# Antibody replacements at an arginine-rich site on a lysozyme inhibitor domain

This site on a C-type lysozyme inhibitor domain-containing protein from an unclassified Acidovorax mixes arginines with methionine, leucine, proline and exposed backbone. A binder has to cover the nonpolar surface while compensating the charged and polar groups for the water they lose.

Target sequence: MQRVTTYACDRGPMLVVHWPAQPDGPALLEMNGRTVPLQPERVASGFGYGDGGTYIRGKGNTMYMHTPRALRVNCEAR

Starting antibody Fv: VH: QVQLQQWGAGLLKPSETLSLTCGVYGESLSNYLLSWVRQPPGKRLEWIGEIDSNGNTNYHPSLKSRVTISLDMSKNQFSLNLTSVTAADTAVYFCARVALFDPNDEDPWGQGTLVTVSS VL: DIQMTQSPSFVSASVGDRVTITCRASQGDDLSLAWYQQKPGKAPKLVIYAASKLESGVPSRFSGSGSGTEFTLTISSLQPEDFATYYCQHHDKYYSFGQGTKLEIK

In silico complex, binder last:
């Protein structure tokens, strides 16, 4: 079963996260028709996924994205 | 090759409004963050704020009450308005473009505009 | 607001020397840290992003390292074109820049 969450963010495009079926599998971050695989990362609570430059962190209905060059964007599940 | 060119008045009196425009040539504004940064003479760079292609803004809190960044998609331009200027606003002002998620994209800057607020 | 402190404030060195510049951030992570080079009268140029990744077109004599709150920029063999002021920059909710390190080449 593939779970998908769409996020509306304070800047930039809508972000779509395709959650892994297995806890140790990658999440797929989709933005502007591009898909980036993000590996699970250890976090204190909620979820975390990253690829060594871009990462997402979230809990409940909120998420933020960090990229190497731009300020983080803050997002809410739709 | 993307290029940023900026223009606007460089000499202001106290209480006037600073107004600068940045044109982006060679690429569309879509899917980028467009920002203004300033550097007072002999001091560090200070980020002012940014705007995305949908008009969403993010401003540094120390300037938020006086700053407006605006976007004109039809002209591929964005602008900075800073109200109620004082001598503390004297700086070289730069526009810049930042890619949100592609680390291989360019992050070009404008040439800089010295804005002097007289006494 | 994130405080960025650089040391030293200036470096005087010869062509061929190895130079290290340090940046301390009051908080943040190493993926948010960048280094910029600025020459007089010019806009800053990105040199290093994500603490250690080299920007395209930047010579390999530049490298970045560090994590947590302490970061370094190293130039392994100075060239005449490397004289400039170097700024570290951290980003989170907004960008914060260090006060700069001026590198003079003898």
């Amino acid at each position: 079963m593939q779970r998908v969450t769409t996020y509306a963010c304070d800047r930039g495009p809508m972000l779509v996260v395709h959650w892994p079926a297995q806890p140790d599998g990658p999440a797929l971050l989709e933005m502007n028709g591009r898909t980036v695989p993000l590996q699970p990362e250890r976090v204190a609570s909620g979820f975390g996924y990253g690829d060594g430059g871009t990462y997402i962190r979230g809990k409940g209905n909120t998420m933020y994205m960090h990229t190497p060059r731009a300020l983080r964007v803050n997002c809410e599940a739709r | 090759q993307v290029q940023l060119q900026q223009w606007g008045a460089g000499l202001l009196k106290p209480s006037e409004t600073l107004s600068l425009t940045c044109g982006v040539y060679g690429e569309s504004l879509s899917n980028y963050l467009l920002s203004w940064v300033r550097q007072p003479p002999g001091k560090r760079l200070e980020w002012i704020g940014e705007i995305d292609s949908n008009g969403n803004t993010n401003y540094h809190p120390s300037l938020k009450s006086r700053v407006t960044i605006s976007l004109d998609m039809s002209k591929n331009q964005f602008s900075l308005n800073l109200t109620s200027v004082t001598a503390a606003d004297t700086a070289v002002y730069f526009c810049a473009r930042v890619a949100l998620f592609d680390p291989n994209d360019e992050d070009p800057w404008g040439q800089g505009t010295l804005v002097t607020v007289s006494s | 607001d994130i405080q960025m402190t650089q040391s030293p404030s200036f470096v005087s060195a010869s062509v061929g020397d190895r130079v290290t510049i340090t940046c301390r951030a009051s908080q943040g992570d190493d993926l948010s840290l960048a280094w910029y080079q600025q020459k007089p009268g010019k806009a800053p140029k990105l040199v290093i992003y994500a603490a250690s990744k080299l920007e395209s077109g930047v010579p390999s004599r530049f490298s970045g390292s560090g994590s947590g709150t302490e970061f370094t920029l190293t130039i392994s063999s100075l060239q005449p074109e490397d004289f400039a002021t170097y700024y570290c920059q951290h980003h989170d909710k907004y960008y914060s820049f260090g006060q700069g390190t001026k590198l003079e080449i003898k």

All structures and outcomes here come from computation, not experiment. Numbering is sequential along each chain, and binder residues are marked VH or VL. Each candidate is built on the best design so far, called the template.

## VH glutamate 50 to arginine and VH aspartate 107 to proline

Carrying these replacements, the modelled complex appears far less stable than the template. VH Glu50 and VH Asp107 form salt bridges with target Arg11 and Arg69, respectively. The candidate cannot be placed reliably, but it removes both acids, risks charge repulsion and constrains a loop backbone, any of which could contribute.

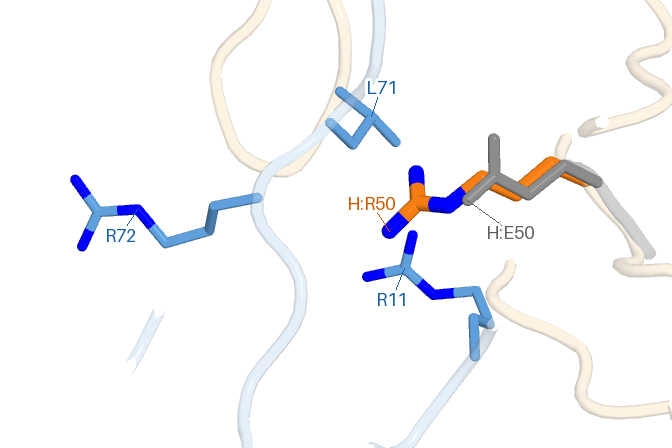
VH glutamate 50 to arginine, overlaid on the template's pose, with the old side chain gray, the new orange, and target Arg11, Leu71 and Arg72 blue. Here and below, any dashes link polar atoms that lie close in one sampled model; some don't hold up in repeat predictions, and the text doesn't count them.

## VH aspartate 52 to glutamate and VH asparagine 56 to tryptophan

This pair is worth a look because it severely impairs predicted binding. In the template, VH Asp52 lies against target Arg11 and hydrogen-bonds to the Gly12 backbone, while VH Asn56 meets target Asp10 and Arg11. Larger side chains may crowd this loop, although their positions are uncertain.

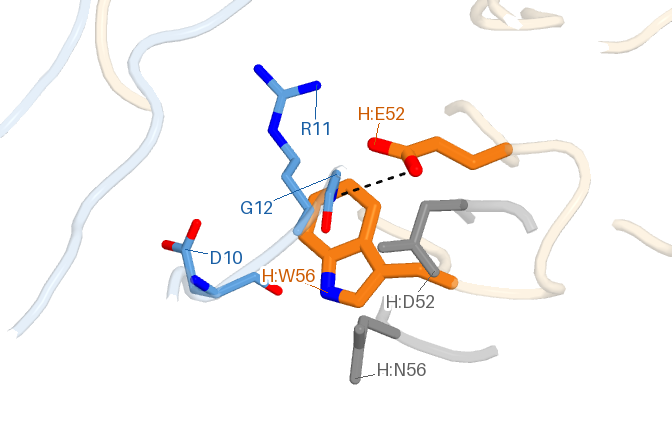
VH aspartate 52 to glutamate and asparagine 56 to tryptophan, with target Asp10, Arg11 and Gly12.

## VH phenylalanine 101 to proline and VL histidine 91 to aspartate

What these replacements do to predicted binding is weaken it greatly. VH Phe101 touches target Met31, and VL His91 lies along the target's His66 to Leu71 stretch, hydrogen-bonding to its backbone. No dependable structure emerges, so the loss of either ring could be responsible.

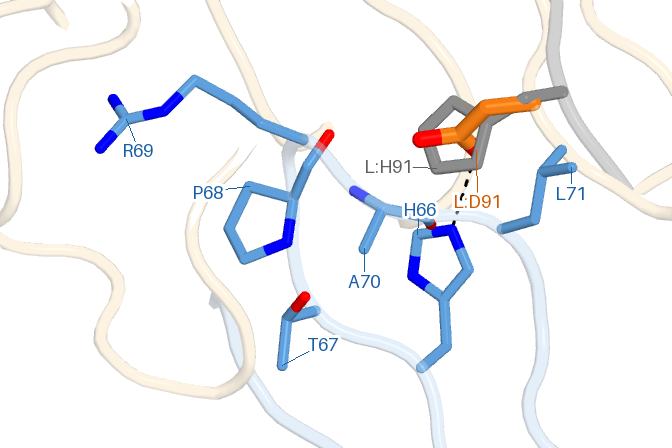
VL histidine 91 to aspartate, with target His66 through Leu71.

## VH aspartate 105 to glutamate

With VH Glu105, predicted binding holds about steady, and the template stays. Both acids hydrogen-bond to target Arg69 through their own backbone, which may explain why side-chain length matters little. Packing between VH Asp52 and target Arg11 disappears without evident cost.

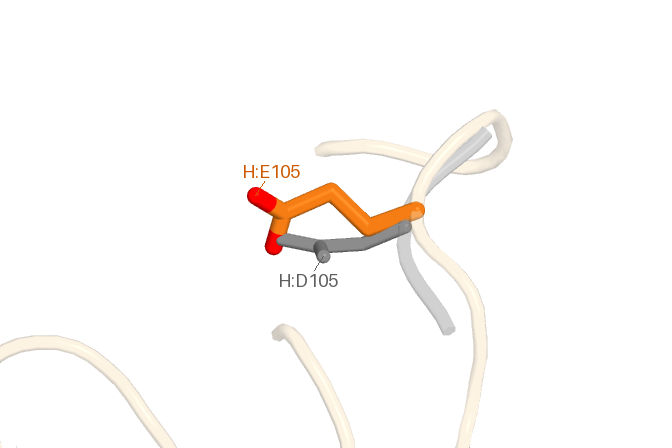
VH aspartate 105 to glutamate, with no target residue near enough to draw.

## VL leucine 31 to phenylalanine

Carrying VL Phe31, the modelled complex appears about as stable as the template, which is retained. The ring keeps leucine's contact with target Tyr55 and reaches Gly52, but gives up packing and a backbone hydrogen bond with His66. Some packing elsewhere also goes, so gains and losses may cancel.

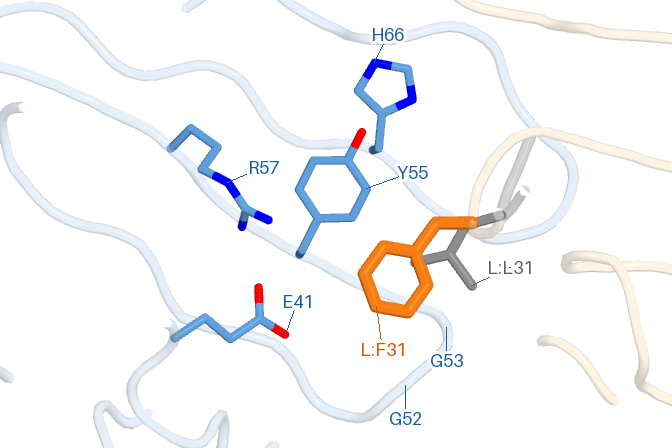
VL leucine 31 to phenylalanine, with target Gly52, Tyr55 and His66.

## VH asparagine 31 to serine and VH asparagine 56 to tyrosine

This combination deserves attention because it impairs predicted binding. Serine may be too short to preserve VH Asn31's hydrogen bond to target Asn32, or tyrosine too bulky beside target Asp10 and Arg11. The candidate's geometry is too uncertain to decide.

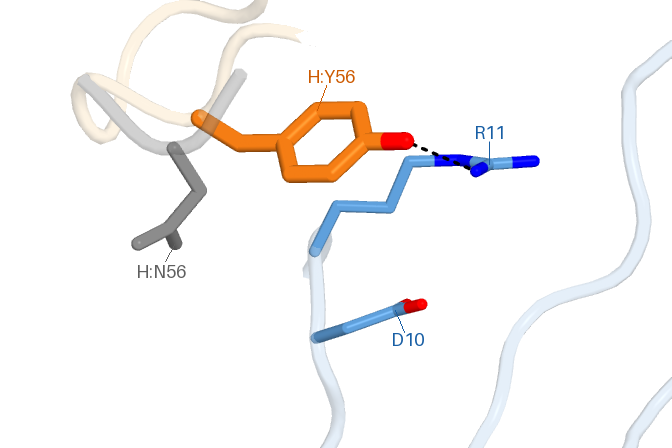
VH asparagine 56 to tyrosine, with target Asp10 and Arg11.

## VH aspartate 52 to valine

The predicted effect of VH Val52 is to weaken binding. Its contacts are unresolved, but valine's branched hydrocarbon cannot reproduce aspartate's hydrogen bond to the backbone of target Gly12, and may offer little in exchange.

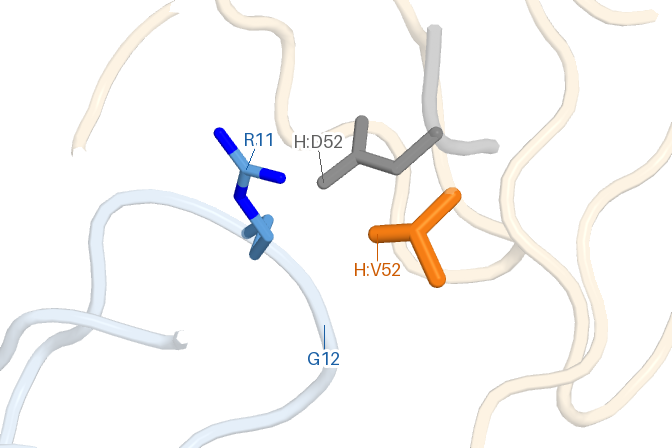
VH aspartate 52 to valine, with target Arg11 and Gly12.

## VH asparagine 56 to glutamine and VL serine 32 to asparagine

With these replacements, computed binding weakens. VH Asn56 rests against target Asp10 and Arg11, whereas VL Ser32 only grazes target His66. A longer amide may fit poorly at VH 56, but without a trustworthy structure the VL replacement cannot be excluded.

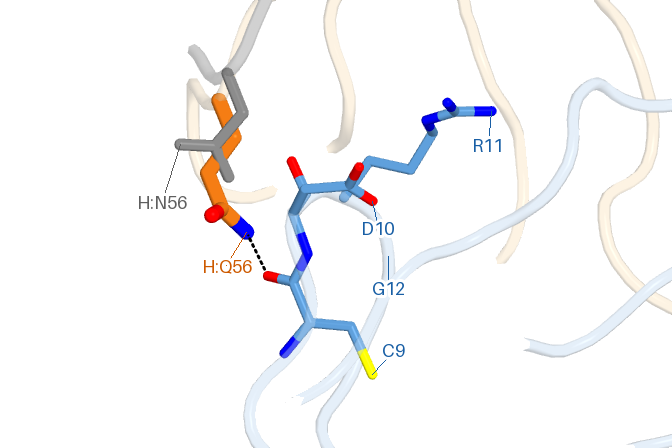
VH asparagine 56 to glutamine, with target Cys9 through Gly12.

## VH glutamate 50 to lysine

Carrying VH Lys50, the modelled complex appears far less stable than the template. No clear binding arrangement emerges. The likely cause is that a positive charge replaces the acid paired with target Arg11.

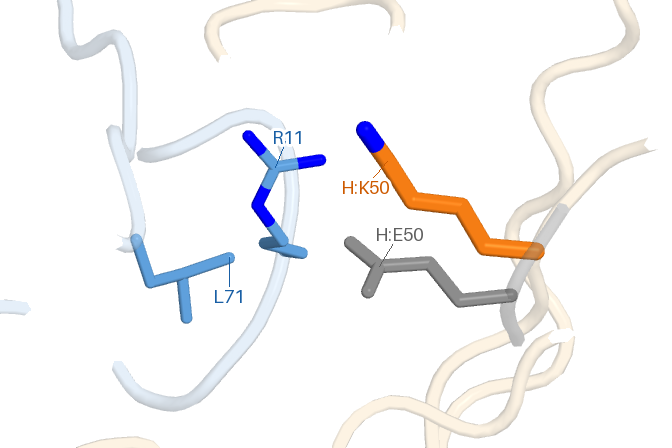
VH glutamate 50 to lysine, with target Arg11 and Leu71.

## VH aspartate 52 to leucine and VH alanine 99 to glycine

This pair merits a look because it sharply impairs predicted binding. Like valine, leucine lacks a polar side chain for target Gly12. VH Ala99 hardly reaches target Ala70, but glycine could loosen the binder's loop. Both explanations remain tentative without a reliable placement.

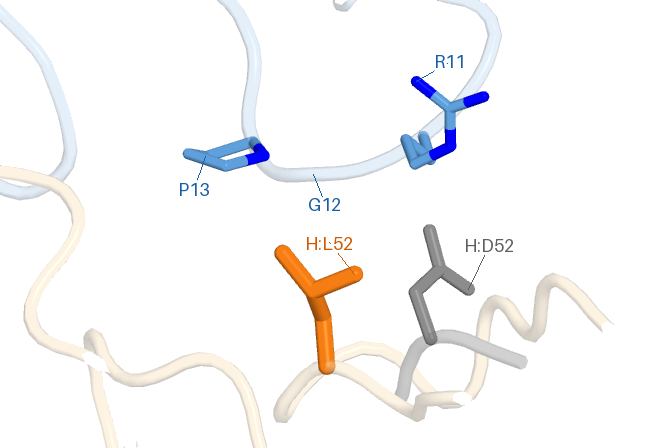
VH aspartate 52 to leucine, with target Arg11, Gly12 and Pro13.

## VH phenylalanine 101 to alanine and VL tyrosine 95 to leucine

What this combination does to computed binding is weaken it greatly. It removes the VH ring that meets target Met31, along with the VL tyrosine that touches target Leu71 and hydrogen-bonds to the Arg69 and Leu71 backbone. The new contacts are unknown, and either loss could matter.

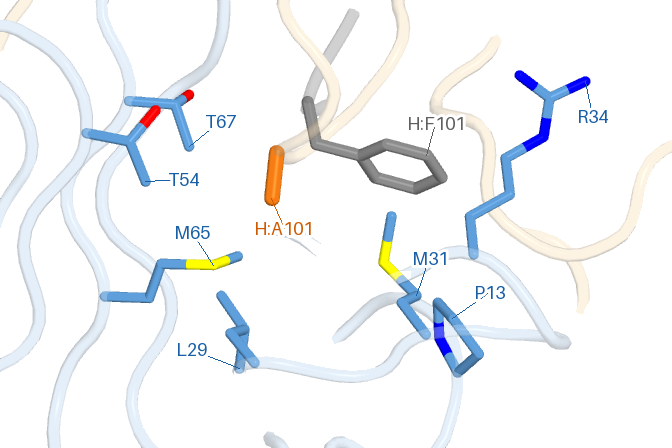
VH phenylalanine 101 to alanine, with target Pro13, Met31 and Met65.

## VH glutamate 50 to glutamine

With VH Gln50, predicted binding weakens sharply. Glutamine preserves glutamate's approximate shape but cannot form its salt bridge with target Arg11. Although the structure is uncertain, this result and the lysine result suggest that the negative charge itself matters.

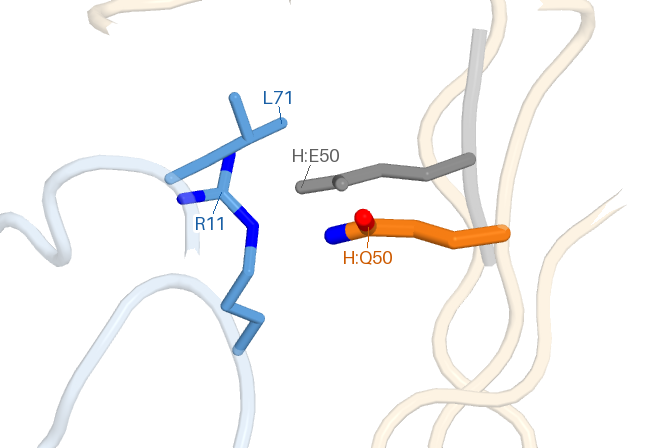
VH glutamate 50 to glutamine, with target Arg11 and Leu71.

## VH aspartate 52 to tyrosine and VH aspartate 102 to tyrosine

Carrying both tyrosines, the modelled complex appears far more stable, and this candidate becomes the template. VH Tyr52 trades aspartate's contacts for packing against target Gly12 and Pro13 and a hydrogen bond to Asn32. VH Tyr102 lies against target Arg34 in place of a salt bridge.

The binder also shifts. VH Asn54 and VH Asn58 gain hydrogen bonds to the target backbone at Gly12 and Asp10, respectively, while VH Val98 leaves target Arg69 and Ala70 to take over Leu71 from VH Trp47. Tyrosine's flat ring and polar tip may supply what valine and leucine cannot at VH 52, but neither replacement can be credited alone.

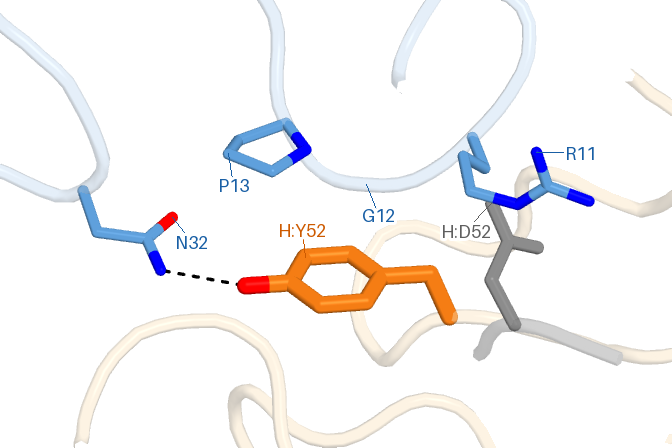
VH aspartate 52 to tyrosine, with target Gly12, Pro13 and Asn32.

## VH phenylalanine 101 to methionine and VL glutamate 55 to aspartate

These replacements are worth examining because they impair predicted binding relative to the new template. VH Phe101 now covers target Pro13 and Met31, whereas methionine retains only Met31. VL Asp55 keeps the salt bridge to target Arg69. Reduced packing is a plausible cause, though the shorter acid could contribute, and VL His91 loses a hydrogen bond to the backbone of target Arg72.

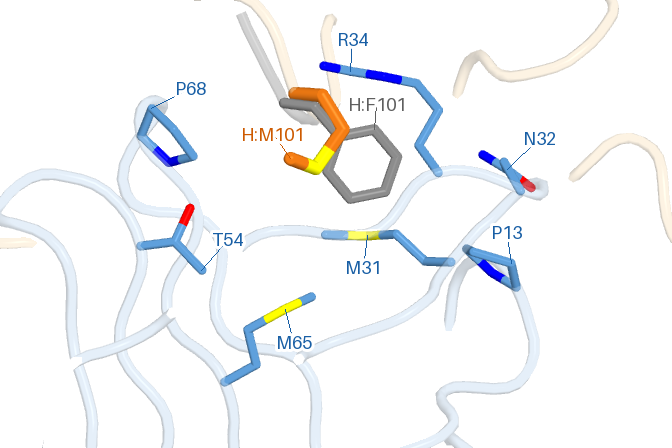
VH phenylalanine 101 to methionine, with target Pro13 and Met31.

## VH leucine 100 to asparagine and VL tyrosine 94 to glutamine

The expected effect of this pair is to weaken binding greatly. VH Asn100 keeps leucine's backbone hydrogen bond to target Thr67 but loses its packing against Leu71, a contact VH Val98 also loses. VL 94 merely brushes the target before and after. Uncovering target Leu71 may outweigh the contacts gained elsewhere, though the replacements are not tested separately.

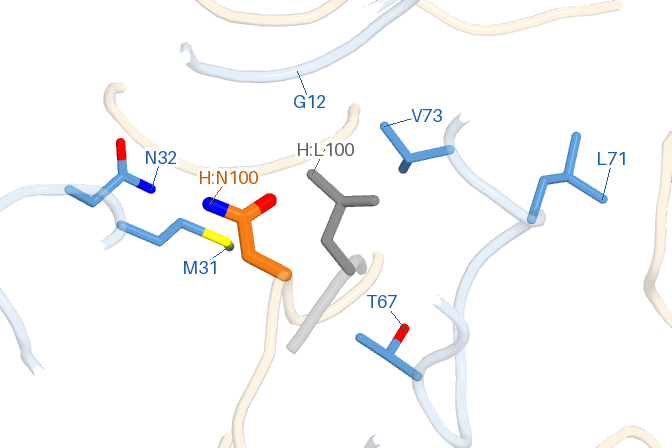
VH leucine 100 to asparagine, with target Thr67, Leu71 and Val73.

## VH asparagine 58 to leucine

With VH Leu58, predicted binding improves, and the candidate becomes the template. Leucine gives up the hydrogen bond to the backbone of target Asp10 and only skims Asp10 and Arg11. VL Asp92 also loses a hydrogen bond to target Asn74. These contacts do not explain the gain.

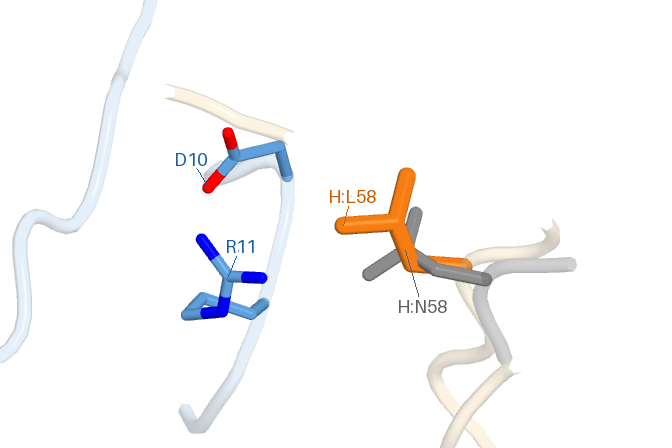
VH asparagine 58 to leucine, with target Asp10 and Arg11.

## VH leucine 58 to histidine and VL glutamate 55 to valine

Carrying these replacements, the modelled complex appears far less stable than the template. VH His58 gains packing and a hydrogen bond with target Arg11, but VL Val55 abandons the salt bridge to target Arg69. The binder shifts, and VH Asn56 loses its hydrogen bonds to the target backbone at Cys9 and Gly12. The missing acid is a plausible cause, although histidine may also disturb the fit.

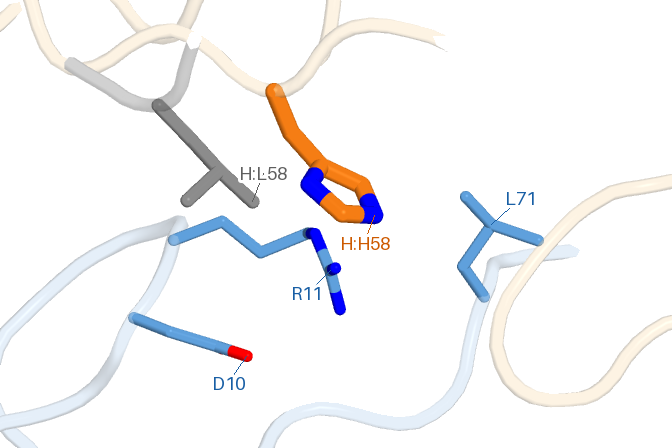
VH leucine 58 to histidine, with target Asp10, Arg11 and Leu71.

## The resulting design and what the target favors

The best design is: VH: QVQLQQWGAGLLKPSETLSLTCGVYGESLSNYLLSWVRQPPGKRLEWIGEIYSNGNTLYHPSLKSRVTISLDMSKNQFSLNLTSVTAADTAVYFCARVALFYPNDEDPWGQGTLVTVSS VL: DIQMTQSPSFVSASVGDRVTITCRASQGDDLSLAWYQQKPGKAPKLVIYAASKLESGVPSRFSGSGSGTEFTLTISSLQPEDFATYYCQHHDKYYSFGQGTKLEIK

It carries VH aspartate 52 to tyrosine, VH asparagine 58 to leucine and VH aspartate 102 to tyrosine. It is predicted to bind far better than the starting Fv, with moderate confidence in the modelled interface.

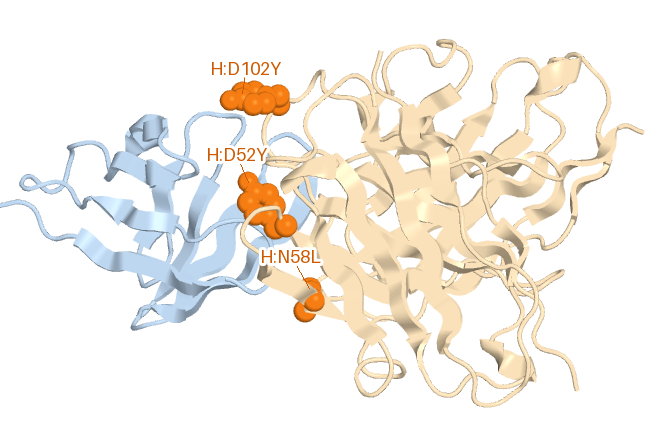
The final complex, with the target pale blue, the binder pale orange and side chains that differ from the start as orange spheres.

The predictions favor acids facing target Arg11 and Arg69. The evidence is clearest for VH Glu50 at Arg11, while VH Asp107 and VL Glu55 at Arg69 are tested only alongside other replacements. Target Arg34 appears not to need an acid, since tyrosines at VH 52 and VH 102 are favored together.

Nonpolar coverage also seems to carry the interface, with VH Phe101 over target Pro13 and Met31, and VH Leu100 and VL His91 against target Leu71, though this too rests on paired replacements. Leucine is preferred to asparagine at VH 58 for unclear reasons, while VH 105 tolerates glutamate and VL 31 phenylalanine.

The predictions argue against neutralizing or reversing the charge at VH 50 and against aliphatic side chains at VH 52. More tentatively, they disfavor enlarging VH Asn56 or removing the rings at VH 101, VL 91 and VL 95.